The target is a DUF2789 domain-containing protein from Oceanospirillum.

Target sequence: MDLSTHNMTNLFNQLGLPSDETSIQQFIRDNAPIPADQPIYEASCFTDVQAAFLAQGLDEDSDWSEVIDTLHSALSEPAK

Starting binder sequence: SKRTLRILASIVKTFMSLSLKDQVDYVKSLIDALGDGELAVAEDILNEEEEDPKKFKALILKALDIVFKKIKEKLAAAGLDDDQ

The predicted pose of the binder on its target:
């Protein structure tokens, strides 16, 4: 399994979450909305490990930052 | 806390650079370094048989989360978890 490519599927794999498209959309539906001004790593839907990964990915301006920002935007929108 | 989050993020940075097998060994080494018998449950999780790599990754992360809860507890007891 190649987890080095920076996309949403691999982000969910790194977080230990089901990573097929249906599961990703279900996760977003189940947990949206989070407060728009809340950092993603403070959202209650993430474990301490997941929060630390998200914070590390944003804090170091890593290759993950764009994917994490996309997830943050999706979680900040009203659930459909 | 900001200090707590930085410590945990540093551990995650190292953890995420490793293969699945090396991730197991790394979490076991954290358990050994903490030397806390309450972490036996985390070690038991790491020893579970799971053939699906994605499910096995989830077990490793579950064990690491238990370790993280212990680290947070120890930082609080030492007065090192002040909010910033």
């Amino acid at each position: 399994m190649d987890l080095s490519t920076h996309n949403m599927t691999n982000l969910f794999n790194q977080l230990g979450l089901p990573s097929d498209e249906t599961s990703i959309q279900q996760f977003i539906r189940d947990n949206a909305p989070i407060p728009a001004d809340q950092p993603i790593y403070e959202a209650s839907c993430f474990t301490d490990v997941q929060a630390a990964f998200l914070a590390q990915g944003l804090d170091e301006d890593s290759d993950w930052s764009e994917v994490i920002d996309t997830l943050h935007s999706a979680l900040s929108e009203p659930a459909k | 806390s900001k200090r707590t989050l930085r410590i945990l993020a540093s551990i995650v940075k190292t953890f995420m650079s490793l293969s699945l097998k090396d991730q197991v060994d790394y979490v076991k080494s954290l358990i050994d370094a903490l030397g806390d018998g309450e972490l036996a449950v985390a070690e038991d999780i790491l020893n579970e048989e799971e053939e699906d790599p994605k499910k096995f990754k989830a077990l490793i992360l579950k064990a690491l989360d238990i370790v993280f809860k212990k680290i947070k507890e120890k930082l609080a007891a030492a007065g090192l978890d002040d909010d910033q």

All structures and binding outcomes here are computed, reflecting how good each interface is predicted to be, and none has been tested by experiment.

## Variant 1: D65W

The starting binder serves as the first template, the best design so far against which a variant is compared. D65W replaces an aspartate in binder helix 4 that rests against target Val49 and lies near the like-charged target Asp48. The mutation is predicted to weaken binding greatly and is discarded. The complex can no longer be modelled with confidence, so no new contacts can be assigned. Possibly the bulky indole does not fit, or the carboxylate is useful despite its acidic neighbour.

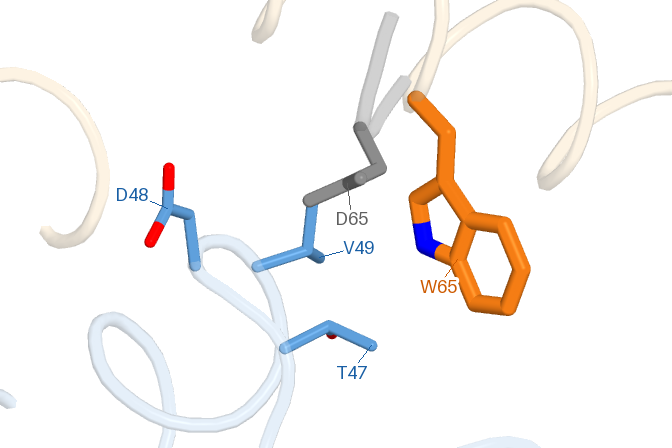
D65W with target Thr47, Asp48 and Val49, showing the old side chain in gray, the new one in orange and target residues in blue, as in all close-ups. Throughout, dashed lines are the polar contacts of just the one model drawn; the text follows the consensus of the predictions, so the two can differ.

## Variant 2: P53F

Binder Pro53, in helix 4, has no consistent contact with the target. With P53F, predicted binding is about the same, and the template is retained. The phenylalanine reaches target Leu3, while the hydrogen bond from binder Lys57 to target Gln14 disappears. The hydrophobic gain and the polar loss may cancel.

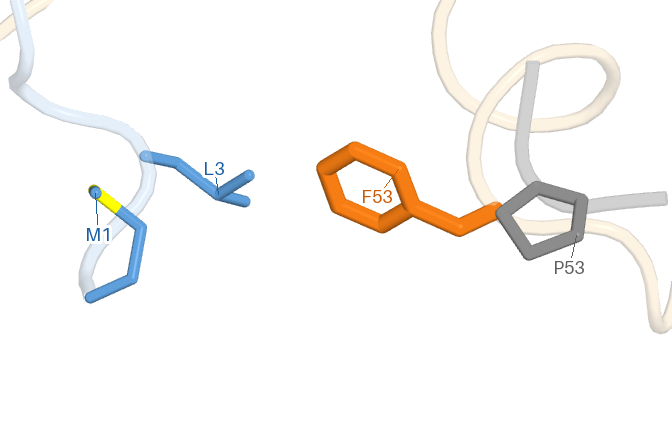
P53F shown with target Met1 and Leu3.

## Variant 3: K54E

K54E reverses the charge of a helix 4 residue that only grazes target Asn13 and Ser19. Predicted binding hardly moves, so the template keeps its lysine. The glutamate forms a hydrogen bond to target Ser19, but at the edge of the interface such a bond may be worth little more than the bonds to water it replaces.

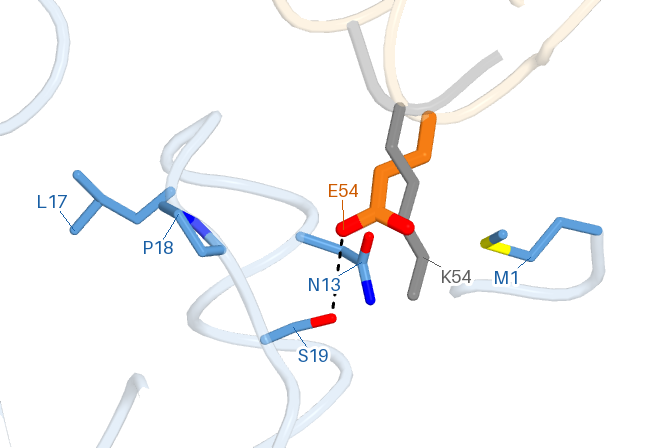
K54E with target Met1, Asn13, Leu17, Pro18 and Ser19.

## Variant 4: K69R

Lys69, in binder helix 4, makes marginal contact with target Asp48. K69R is predicted to leave binding essentially unchanged and is not adopted. The arginine engages that aspartate just as lightly, which is consistent with an exchange that preserves both positive charge and a long, flexible side chain.

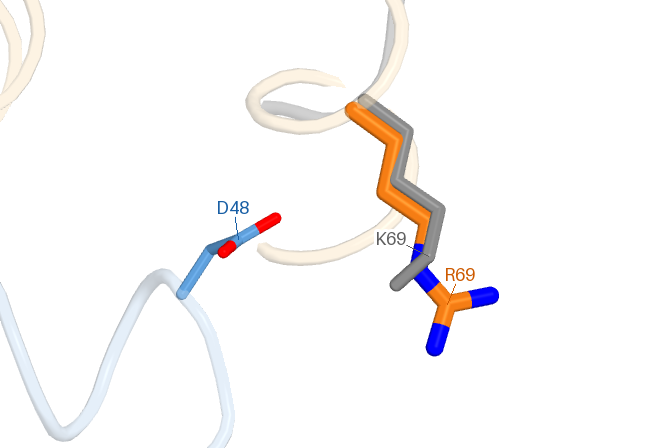
K69R beside target Asp48.

## Variant 5: D65F

D65F puts phenylalanine in place of binder Asp65, which contacts target Val49 close to the negative charge of target Asp48. Much weaker binding is predicted, and the template stands. As with tryptophan, no reliable bound arrangement emerges. Both mutations remove a potential repulsion, so that repulsion probably costs less than introducing a rigid ring or giving up the carboxylate.

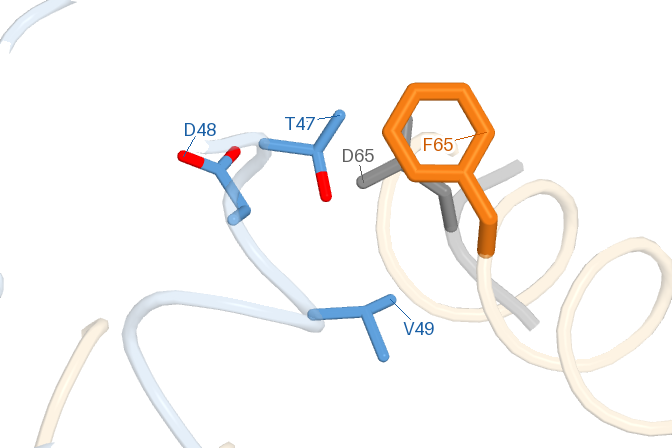
D65F with target Thr47, Asp48 and Val49.

## Variant 6: V12G

V12G removes a side chain in binder helix 1 that sits against target Ala52 and Phe53. This is predicted to weaken binding, and valine stays. Glycine only brushes target Phe53, and binder Lys57 loses its hydrogen bond to target Gln14. Binder Phe15 and Leu61 now meet target Phe53, apparently without making up the difference. The likely cost is poorer coverage of a hydrophobic patch, perhaps compounded by glycine's tendency to destabilize helices.

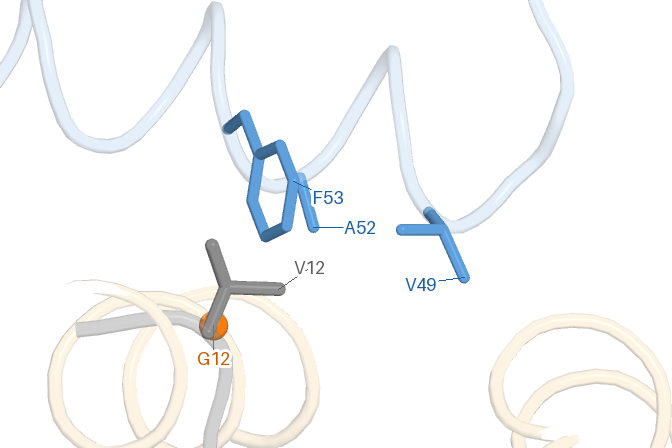
V12G with target Val49, Ala52 and Phe53.

## Variant 7: F68Y

The ring of Phe68, in binder helix 4, lies against target Asp48 and Val49, and F68Y adds a hydroxyl to it. Predicted binding weakens, so the mutation is dropped. Tyrosine keeps these contacts and reaches target Ala52, while binder Lys57 and Ala58 settle against target Gln14 and Gly16, respectively. However, packing is lost between binder Leu5 and target Tyr41, and between binder Lys72 and target Asp48. Accommodating the hydroxyl may shift the binder into a poorer overall fit.

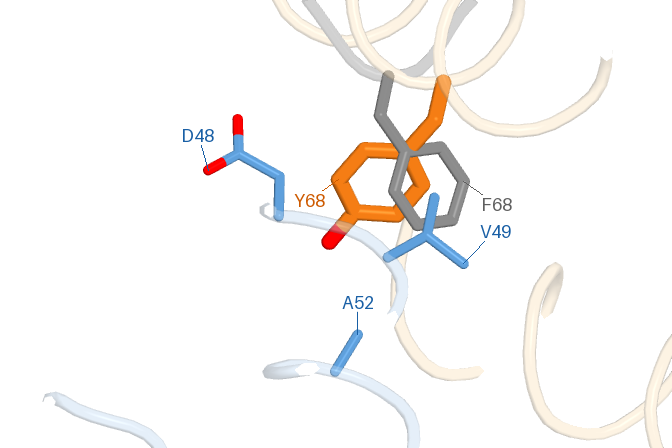
F68Y with target Asp48, Val49 and Ala52.

## Variant 8: K13N

Lys13, in binder helix 1, leans on target Gln56 and forms a salt bridge with target Glu60. K13N makes no appreciable difference to predicted binding, and the template is unchanged. The shorter, neutral asparagine gives up the salt bridge but stays against target Gln56 and hydrogen-bonds to it. One polar interaction seems to substitute for the other.

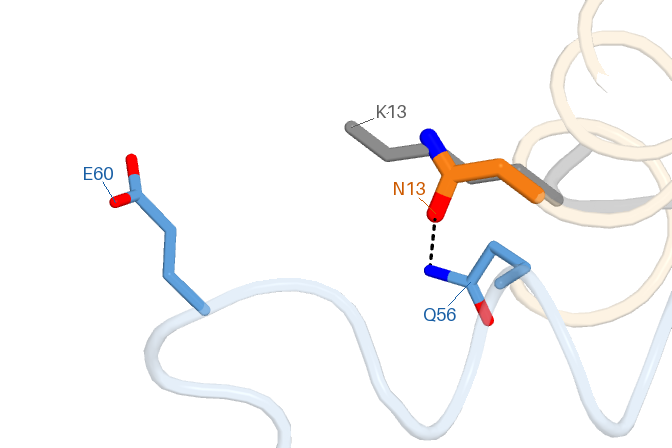
K13N with target Gln56 and Glu60.

## Variant 9: M16N

M16N exchanges a helix 1 methionine, which contacts target Phe53, for a smaller polar residue. The variant is predicted to bind about as well as the template and is not carried forward. Asparagine still meets target Phe53, although the hydrogen bond between binder Lys57 and target Gln14 is lost. This position apparently does not require a long hydrophobic side chain.

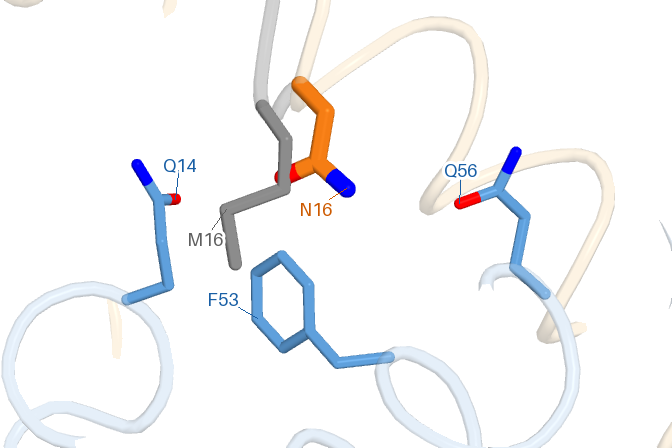
M16N with target Gln14, Phe53 and Gln56.

## Variant 10: F68M

F68M substitutes a flexible thioether chain for the binder ring that covers target Asp48 and Val49. It is predicted to weaken binding severely, and phenylalanine is retained. The binder's placement becomes too uncertain for contacts to be read. Taken with the tyrosine result, this suggests that hydrophobicity alone is insufficient and that the site prefers a flat ring without a polar tip.

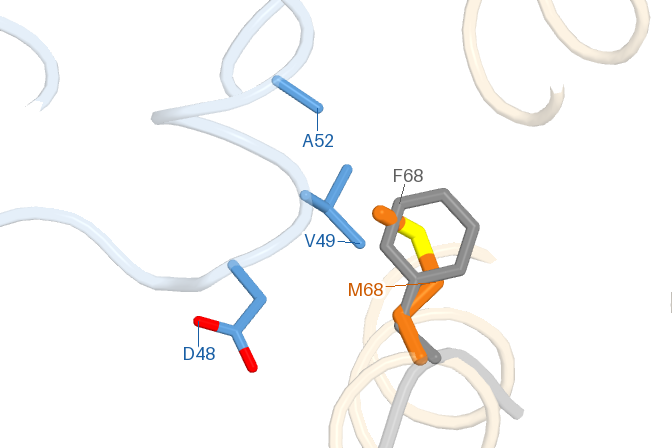
F68M with target Asp48, Val49 and Ala52.

## Variant 11: L64Y

Leu64, in binder helix 4, makes hydrophobic contact with target Val49. Weaker binding is predicted for L64Y, which is set aside. Tyrosine touches the same valine, so the contacts do not explain the decline. Its larger, more polar side chain may simply suit the space less well.

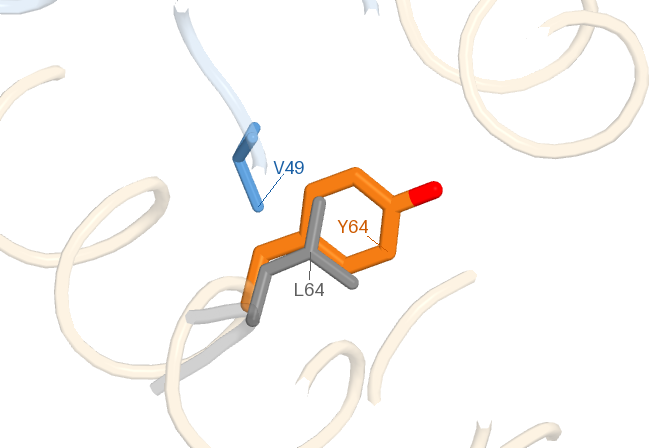
L64Y beside target Val49.

## Variant 12: K54Q

K54Q neutralizes binder Lys54, which lies at the limit of contact with target Asn13 and Ser19. Predicted binding stays level, and the template remains. Glutamine skims target Asn13, Leu17, Pro18 and Ser19, and binder Lys57 loses its hydrogen bond to target Gln14. Such glancing contacts probably contribute little.

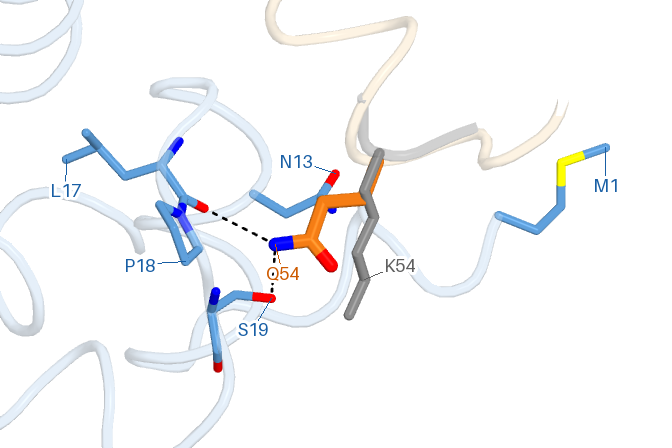
K54Q with target Met1, Asn13, Leu17, Pro18 and Ser19.

## Variant 13: K54M

K54M replaces the same binder lysine, loosely adjacent to target Asn13 and Ser19, with a nonpolar chain. The predicted effect on binding is negligible, and the mutation is not kept. Methionine makes firmer contact with target Asn13. Since positive, negative, neutral polar and hydrophobic residues all fare alike, binder position 54 appears to be peripheral.

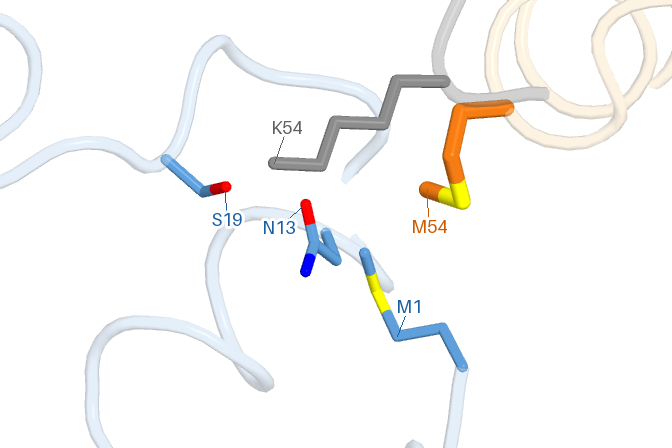
K54M with target Met1, Asn13 and Ser19.

## Variant 14: D65E

D65E adds one methylene to binder Asp65, which touches target Val49 near target Asp48. The mutation is predicted to strengthen binding, and this variant becomes the template. Glutamate lies against target Thr47 and Val49 and forms hydrogen bonds to Thr47 and the Val49 backbone, although the like charge of Asp48 remains close.

These target residues sit where a loop enters a helix. Backbone NH groups in a helix's first turn lack partners within the helix and readily donate hydrogen bonds to a carboxylate. The longer side chain probably reaches this site better than aspartate does, while the aromatic residues offer no comparable acceptor.

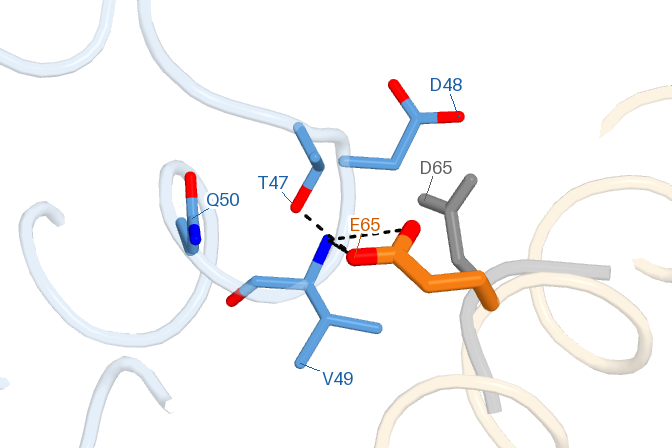
D65E with target Thr47, Asp48, Val49 and Gln50.

## Variant 15: E65R

E65R reverses the charge of binder Glu65, which hydrogen-bonds to target Thr47 and the backbone of target Val49, next to target Asp48. A large loss of binding is predicted, so glutamate stays. Modelling yields no dependable complex. Arginine could in principle pair with the target aspartate, but it cannot accept hydrogen bonds as a carboxylate does. Matching the backbone seems to matter more here than complementing the nearest charge.

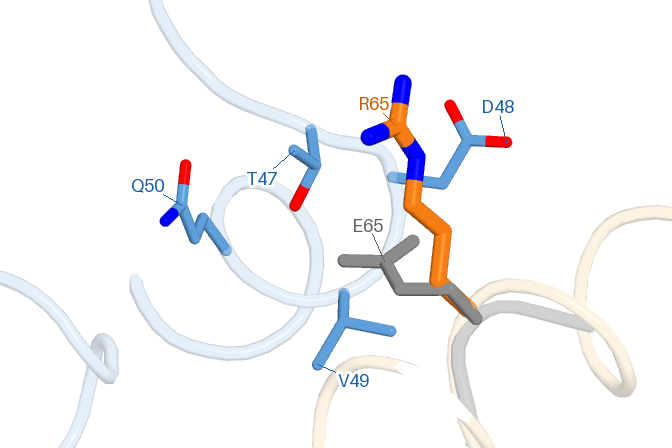
E65R with target Thr47, Asp48, Val49 and Gln50.

## Variant 16: K54Q

K54Q is now made in the template carrying D65E, where binder Lys54 still just reaches target Asn13 and Ser19. Predicted binding is again about the same, and lysine is retained. Glutamine keeps only a faint contact with target Asn13, supporting the view that this position contributes little in either background.

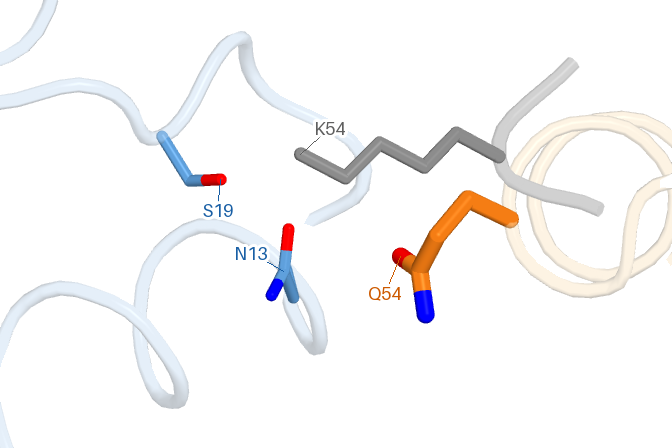
K54Q with target Asn13 and Ser19.

## Variant 17: L8Q

L8Q introduces an amide in binder helix 1, where Leu8 has only slight contact with target Ala52. Stronger binding is predicted, and L8Q joins D65E in the template. Glutamine itself merely grazes target Asp48 and Ala52. Elsewhere, binder Leu5 gains contact with target Ala52, and binder Glu65 closes against target Asp48 and hydrogen-bonds to its backbone, while binder Lys72 loses its packing against that aspartate. The benefit is probably indirect, arising from a small adjustment that seats neighbouring residues better.

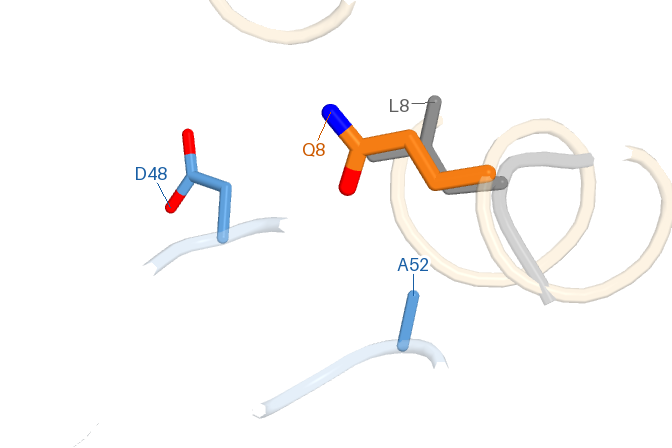
L8Q with target Asp48 and Ala52.

## Variant 18: K57Y

Lys57, in binder helix 4, forms a hydrogen bond to target Gln14. K57Y is predicted to strengthen binding and is added to the template. Tyrosine both rests against target Gln14 and hydrogen-bonds to its backbone. The lysine's bond disappears in several earlier variants, which suggests it is easily displaced. A rigid ring with a hydroxyl may provide a steadier bond along with a broader contact surface.

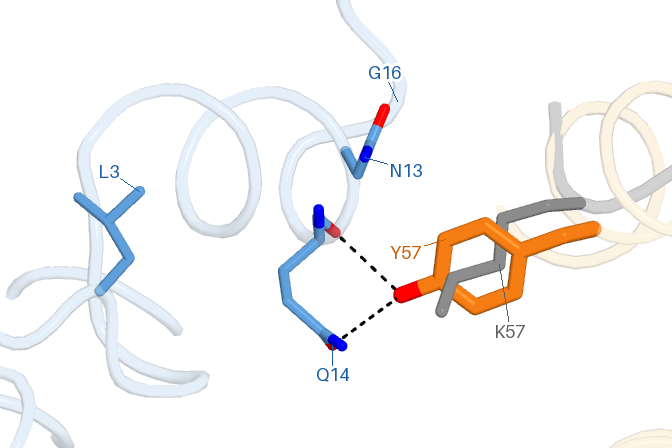
K57Y with target Leu3, Asn13, Gln14 and Gly16.

## Final design

The best design overall is L8Q+K57Y+D65E. It is predicted to bind much more strongly than the starting binder, and its interface is modelled with confidence.

Final binder sequence: SKRTLRIQASIVKTFMSLSLKDQVDYVKSLIDALGDGELAVAEDILNEEEEDPKKFYALILKALEIVFKKIKEKLAAAGLDDDQ

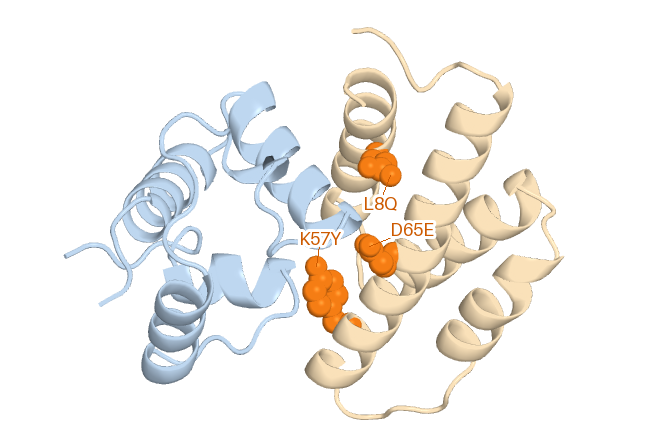
The whole final complex, with the target in pale blue, the binder in pale orange and the side chains changed by L8Q+K57Y+D65E as orange spheres.

## What the target wants from a binder

The predictions favor a binder that grips the start of the target helix at Thr47, Asp48 and Val49. At binder position 65 they favor glutamate, whose carboxylate reaches the backbone despite the nearby negative charge. Beside it, binder Phe68 and Leu64 supply a plain aromatic ring and an aliphatic side chain against target Val49, while binder Lys69 and Lys72 form salt bridges with target Asp48 in the final model. Tyrosine is preferred to lysine at binder position 57, facing target Gln14.

On binder helix 1, nonpolar Leu5 and Val12 together cover target Tyr41, Ala52, Phe53 and Ala55, and glutamine is favored over leucine at position 8, apparently through its effect on neighbours. Binder positions 13 and 16 each tolerate asparagine, and the mutations tried at 53, 54 and 69 make little difference.

The predictions argue most strongly against tryptophan, phenylalanine or arginine at binder position 65 and methionine at 68. They also disfavor tyrosine at 64 or 68 and removal of the side chain at 12.